Interviewer: The binder covers a patch of strands and adjoining loops on Group-specific protein from Bacillus.

The target sequence is: MSKSRAVITFSNNEELIVYEGDMFIPVNVVNFKDEQFTSQSEPYKVWQHTHVGFIPSLTEMISSSSFFSKVDNQDVVYSSSAVVKIANI

The starting minibinder, 78 residues long, is: HRNSEPVIILVPLDSREFAEARLRLALTMAQYLGADRVRARIFVTGRSEDIPEYRRIAAEAQAEAGDDRIEWRFRAVD

The predicted pose of the binder on its target:
């Protein structure tokens, strides 16, 4: 049984709607000495688990990145540490 | 320490797929993470045949943003 979408809720109460197949660019931040480096990872394609929906996919992406952004909206970057909830709908 | 404390952004582009999105994201991140007069530096790597297009995309994005604080470096990795 598939879900139609997921909702990511952030600490400022904003919501992000995510559909299966949505693509994100994950960004990792590394501090080395007194320099800050960021590195983009390969675009991540959101997938759906048969029984638990989007949660495994989104958890994997968010827990392994510092920031993420949708490939079709580069004007917005989301902080992984600001995610407080992921819900199937 | 020598230069701007330094927001360094790495964009390794193995192919043109999503390259424009990734380059534009790098600019957004550079503007977000850059502070005061500190310049952000974006290092883009890619195949030598793709570098000219990446330069063009970056120049367009930066012109649209109107921000001359962003420094781009391109390096071919074949």

How do they meet?

Designer: The binder's first strand pairs with the target's backbone along Q36, T38 and Q40, while its first helix lies across a largely hydrophobic surface including target I25, F67 and V77. All structures here, and all gains, losses and neutral effects, are computed estimates rather than measurements. Each mutant is compared with the parent, the best design so far.

Interviewer: Does E49A strengthen or weaken the complex?

Designer: Neither, in the prediction. Position 49, in the binder's second helix, makes no lasting target contact as glutamate or alanine.

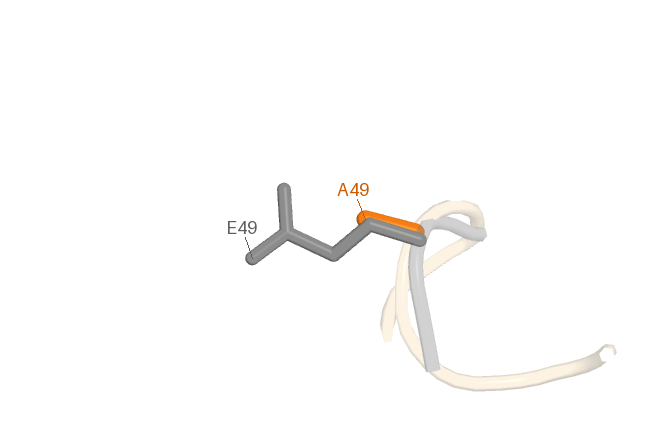
E49A, with the old side chain gray and the new orange; target residues, blue in other close-ups, are too distant to draw. These views use one predicted model apiece and draw its polar contacts as dashes; the discussion ignores those that don't recur across predictions.

Interviewer: In the model, does H1N/P6V tighten or loosen the complex?

Designer: Neither. Both positions lie in the binder's opening loop. Residue 1 stays free of the target, and valine only grazes target E35 and Q36, whereas proline rests against E35.

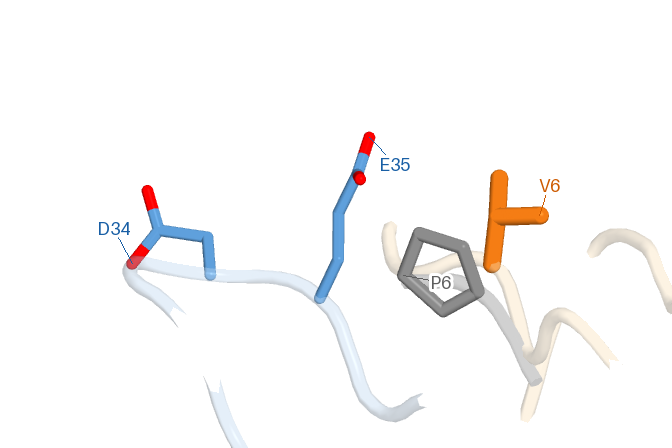
P6V beside target D34 and E35.

Interviewer: After A26N, does predicted binding go down?

Designer: Yes, sharply. This helix alanine just brushes target Q40, and with asparagine the binder has no reliable placement. There may be too little room for a larger side chain.

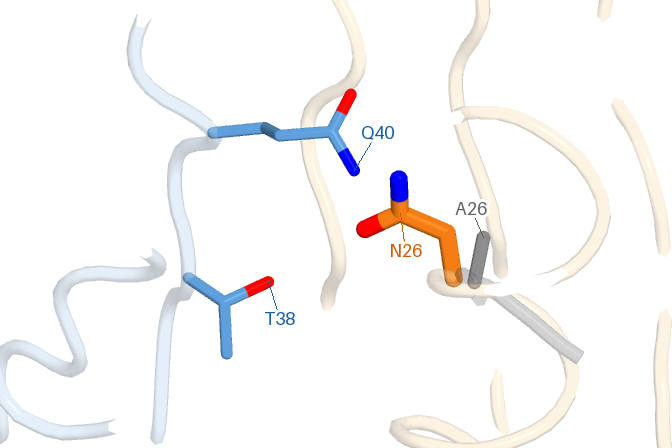
A26N with target T38 and Q40.

Interviewer: Does P6Q strengthen or weaken the complex?

Designer: It is predicted to do neither. Glutamine adds a hydrogen bond to target E35, and binder I9 meets target T38, without appreciable benefit.

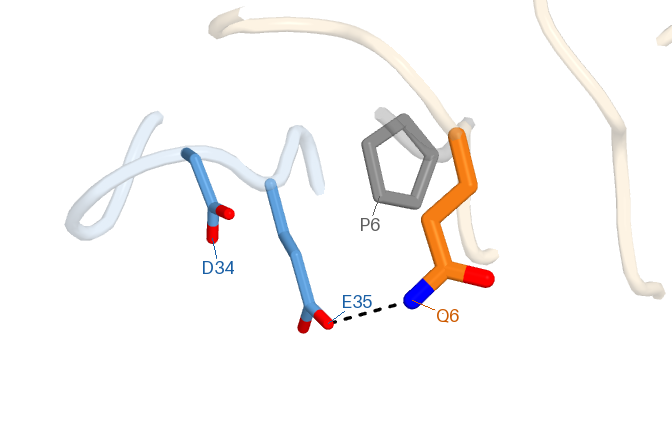
P6Q near target D34 and E35.

Interviewer: Does I8P/M29L tighten or loosen the modelled complex?

Designer: It stays about the same. Proline, lacking an amide hydrogen, loses the backbone bond to target Q36 but keeps the one to T38. Leucine exchanges methionine's contacts with target F67 and V77 for V27.

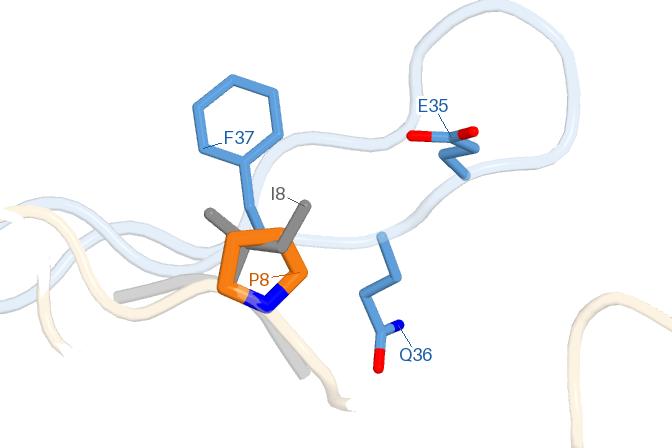
I8P alongside target E35, Q36 and F37.

Interviewer: Does predicted binding fall after P6L?

Designer: No, it stays level. Leucine gives up the contact with target E35, suggesting that packing from position 6 contributes little.

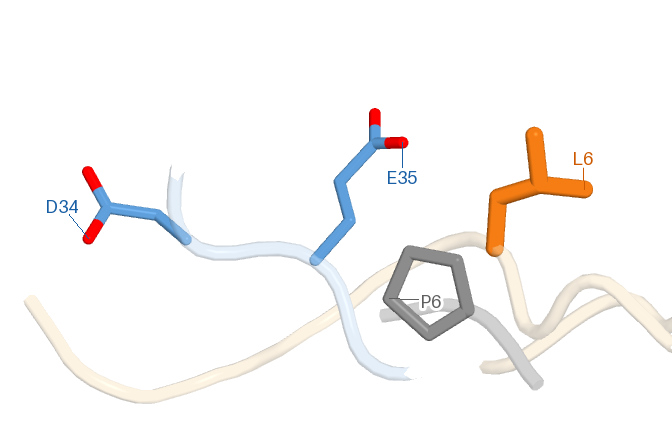
P6L with target D34 and E35.

Interviewer: Is the complex stronger or weaker with R24P?

Designer: Neither, as computed. Packing against target Q74 fades, while binder I9 and Y32 gain contacts with target T38 and F67, respectively. Proline usually strains a helix, but no net cost appears.

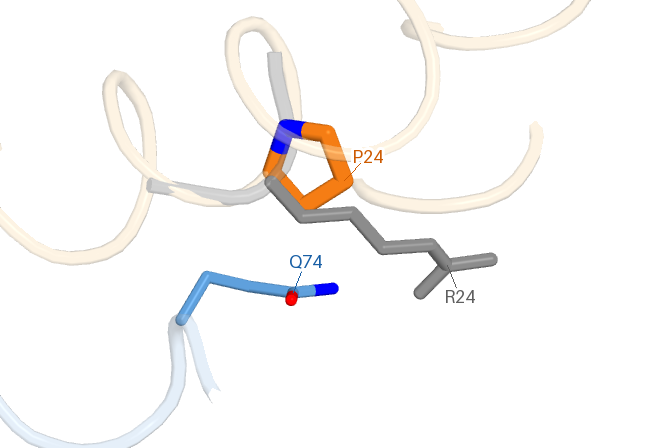
R24P beside target Q74.

Interviewer: In the model, does I8R tighten or loosen the complex?

Designer: It tightens it, and this mutant becomes the parent. Arginine retains isoleucine's packing on target F37 and backbone bond to T38, loses the bond to Q36, and forms a salt bridge with E35. That charge pairing probably explains the gain.

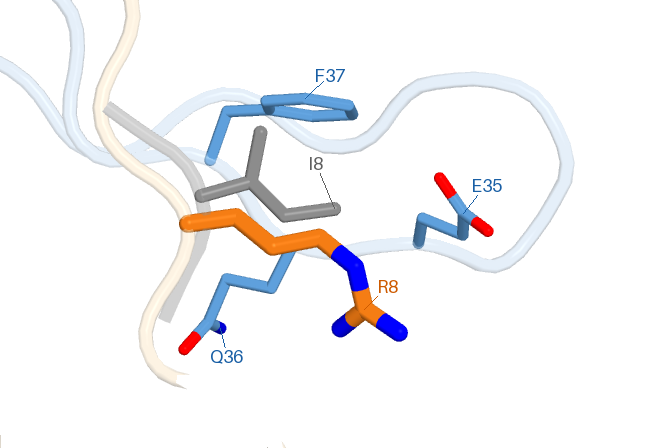
I8R with target E35, Q36 and F37.

Interviewer: After L10F, does predicted binding go down?

Designer: Yes. Like leucine, phenylalanine lies against target F37 and S39 and makes backbone bonds to T38 and Q40, so the contacts don't explain the loss.

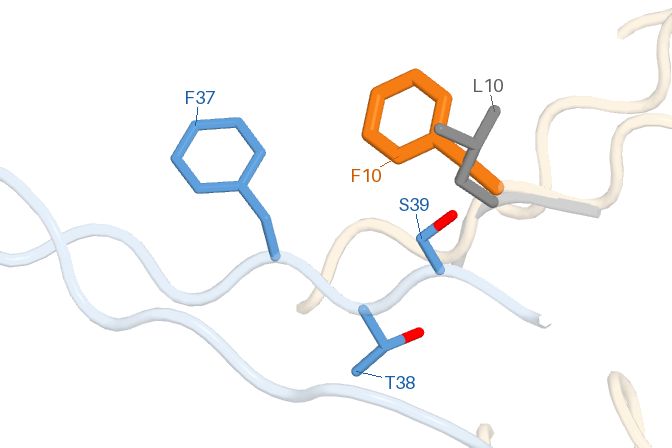
L10F alongside target F37, T38 and S39.

Interviewer: Does L10H/F18W strengthen or weaken the complex?

Designer: It weakens it, by prediction. The more polar histidine keeps the strand pairing but loses target F37. Tryptophan covers target M23, P43 and V71, as phenylalanine does. The lost packing may matter, though either edit could be responsible.

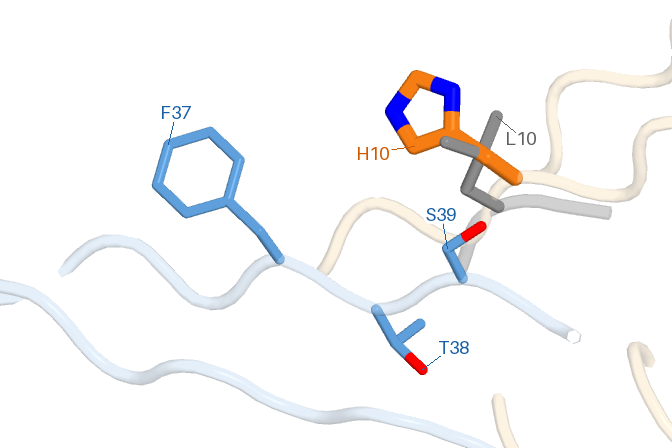
L10H near target F37, T38 and S39.

Interviewer: Does R24N/A26Y tighten or loosen the modelled complex?

Designer: It loosens it greatly. The parent's R24 and A26 only skim target Q74 and Q40, respectively, and the mutant cannot be placed with confidence. Since position 24 tolerates proline and A26N alone fares badly, crowding at 26 is the likelier cause.

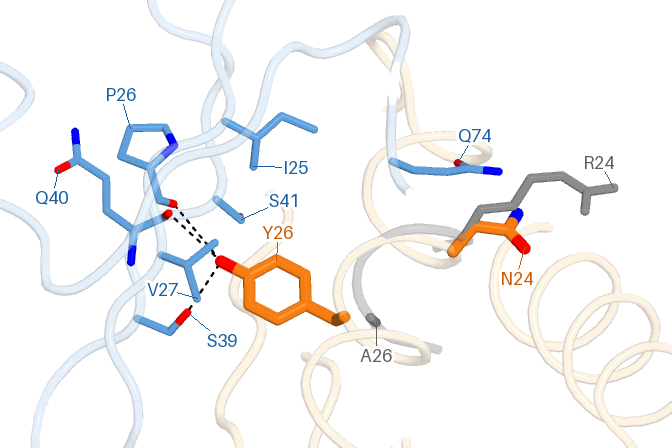
R24N/A26Y among target residues including I25, V27, Q40 and Q74.

Interviewer: Does predicted binding drop with F18M/L25F?

Designer: Yes, it drops. Methionine loses target M23. Phenylalanine at 25 reaches additional target residues, V27, Q40 and V77, while binder A21 leaves target Q74. More contacts need not mean a better fit, though the two edits' effects can't be separated.

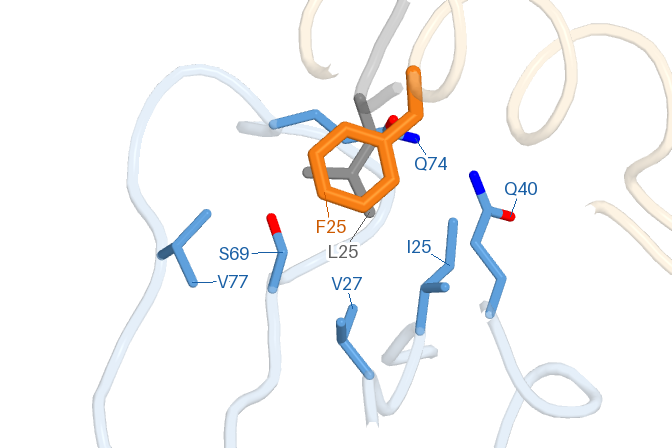
L25F with target I25, V27, Q40, S69, Q74 and V77.

Interviewer: Does M29Y strengthen or weaken the complex?

Designer: It is predicted to weaken it. In this parent, methionine touches target V27, F67 and V77; tyrosine trades F67 for T38. A rigid, hydroxyl-bearing ring may fit this hydrophobic patch poorly.

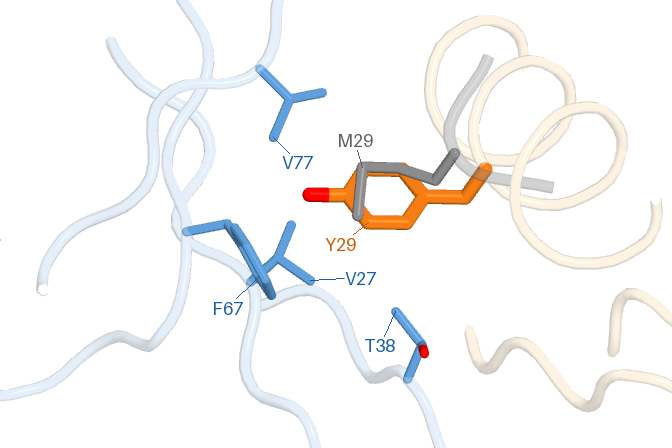
M29Y beside target V27, T38, F67 and V77.

Interviewer: And is the modelled complex tighter or looser with M29I?

Designer: Looser. Of methionine's three partners, isoleucine keeps only target V27. It is still hydrophobic, so its branching next to the backbone may be the problem.

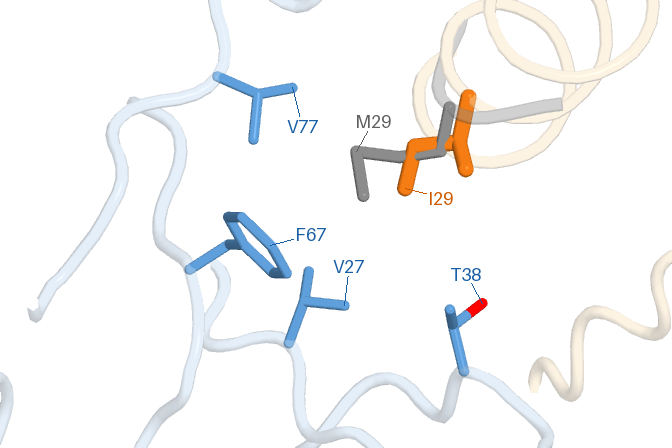
M29I with target V27, T38, F67 and V77.

Interviewer: After L27V, does predicted binding go down?

Designer: No, it goes up, and L27V joins I8R in the parent. Neither side chain at binder position 27 steadily touches the target. Binder Y32 gains packing against target F67, but that also happens with the neutral R24P, so the cause remains unclear.

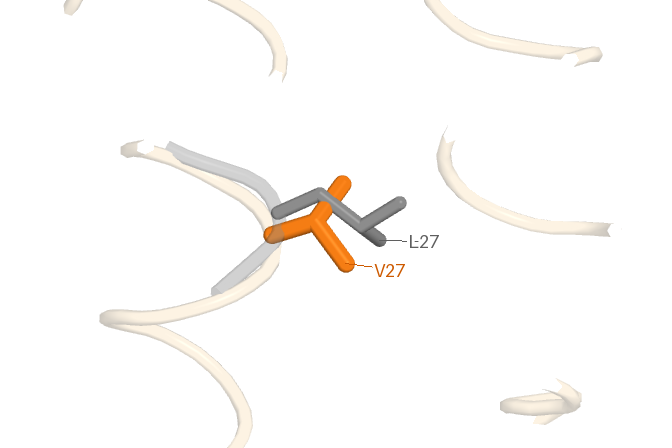
L27V, with no target residue near enough to draw.

Interviewer: Does D14K/M29L strengthen or weaken the complex?

Designer: It strengthens the predicted complex, and both edits are carried forward. Aspartate puts a negative charge near target E42, whereas lysine rests against that glutamate. Leucine contacts target V27 and V77 in place of F67 and V77. Relief of repulsion is plausible, but neither edit appears alone.

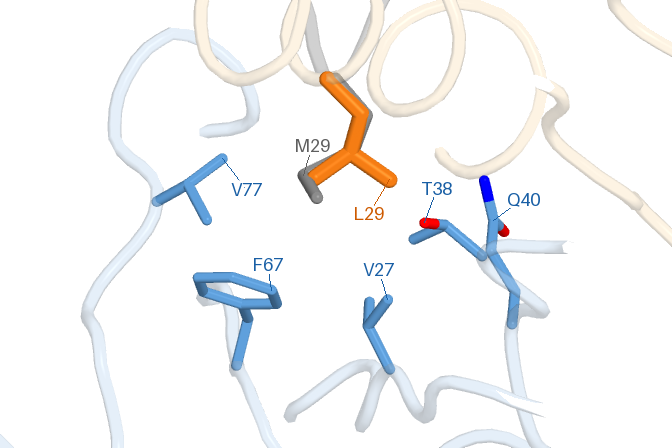
M29L among target V27, T38, Q40, F67 and V77.

Interviewer: In the model, does R22G/L29V tighten or loosen the complex?

Designer: It loosens it severely. Arginine lies against target I25, Q40 and P43, hydrogen-bonds to Q40 and forms a salt bridge with E42; glycine keeps only a backbone bond to Q40. Valine leaves target V27 and V77 for T38. Both losses could contribute.

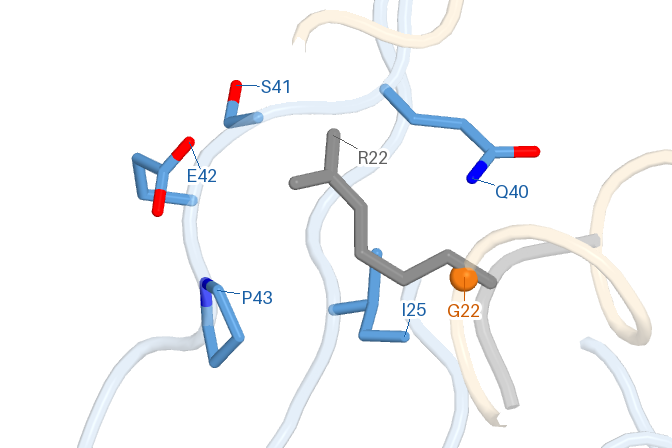
R22G with target I25, Q40, E42 and P43.

Interviewer: Does predicted binding fall after L33S?

Designer: Yes, it falls. Leucine sits against target T38 and F67, which the small, polar serine no longer reaches, and binder F43 loses target F37. Hydrophobic bulk seems useful at this point on the helix.

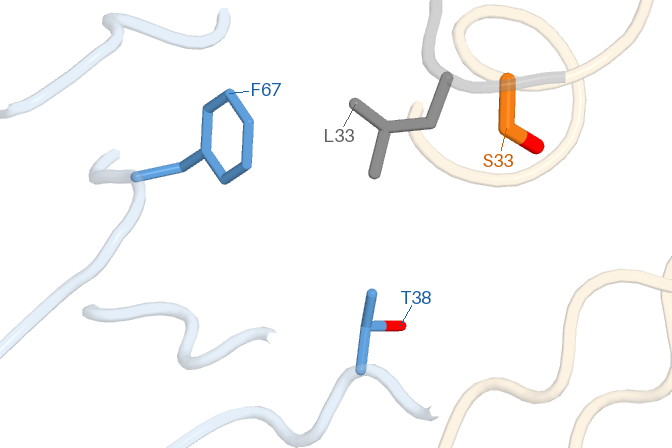
L33S beside target T38 and F67.

Interviewer: Does L10N/R22T strengthen or weaken the complex?

Designer: It weakens it greatly in the prediction. Asparagine keeps the strand pairing but loses target F37, and threonine retains only the backbone bond to target Q40. Binder V11, T28 and F43 also lose packing. Both mutants lacking R22 fare very poorly, although each carries a second edit.

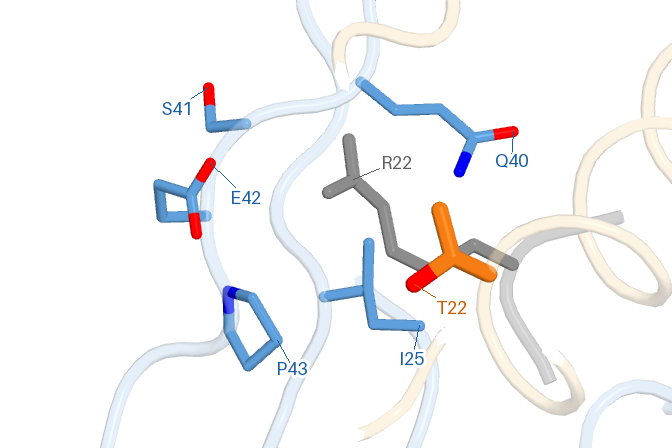
R22T near target I25, Q40, E42 and P43.

Interviewer: Which design comes out best overall?

Designer: The one carrying I8R/D14K/L27V/M29L. It is predicted to bind far better than the start, with a confidently modelled interface.

Its sequence is: HRNSEPVRILVPLKSREFAEARLRLAVTLAQYLGADRVRARIFVTGRSEDIPEYRRIAAEAQAEAGDDRIEWRFRAVD

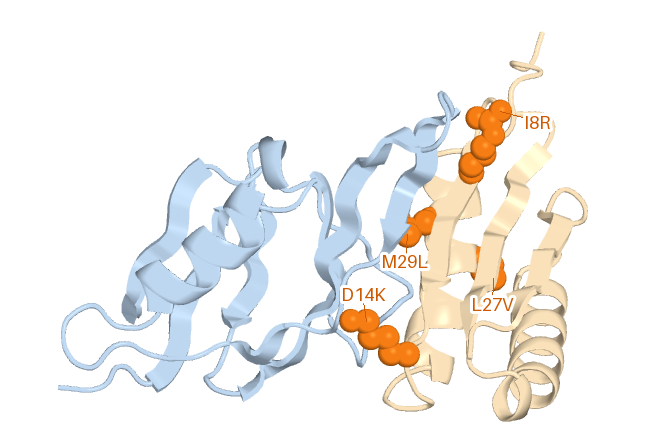
The whole final complex, with the target pale blue, the binder pale orange and the side chains of I8R/D14K/L27V/M29L as orange spheres.

Interviewer: So what does this target want from a binder?

Designer: The predictions favor a strand paired with the backbone of target T38 and Q40, with leucine at binder position 10 against target F37. They also favor positive side chains near the target's glutamates: R8 by E35, and R22 and K14 by E42, although only R8's effect is isolated.

Over the hydrophobic surface, the preferred binder places aromatic F18 on target M23, P43 and V71, and leucines at 25, 29 and 33 across target I25, V27, V77 and F67. It keeps a small alanine at 26 and has valine at 27, whose benefit seems indirect. Binder positions 1, 6, 24 and 49 accept some change with little effect.

The predictions argue against larger residues at 26, phenylalanine at 10, tyrosine or isoleucine at 29 and serine at 33. On the less direct evidence of paired edits, they also discourage polar residues at 10 and replacing R22.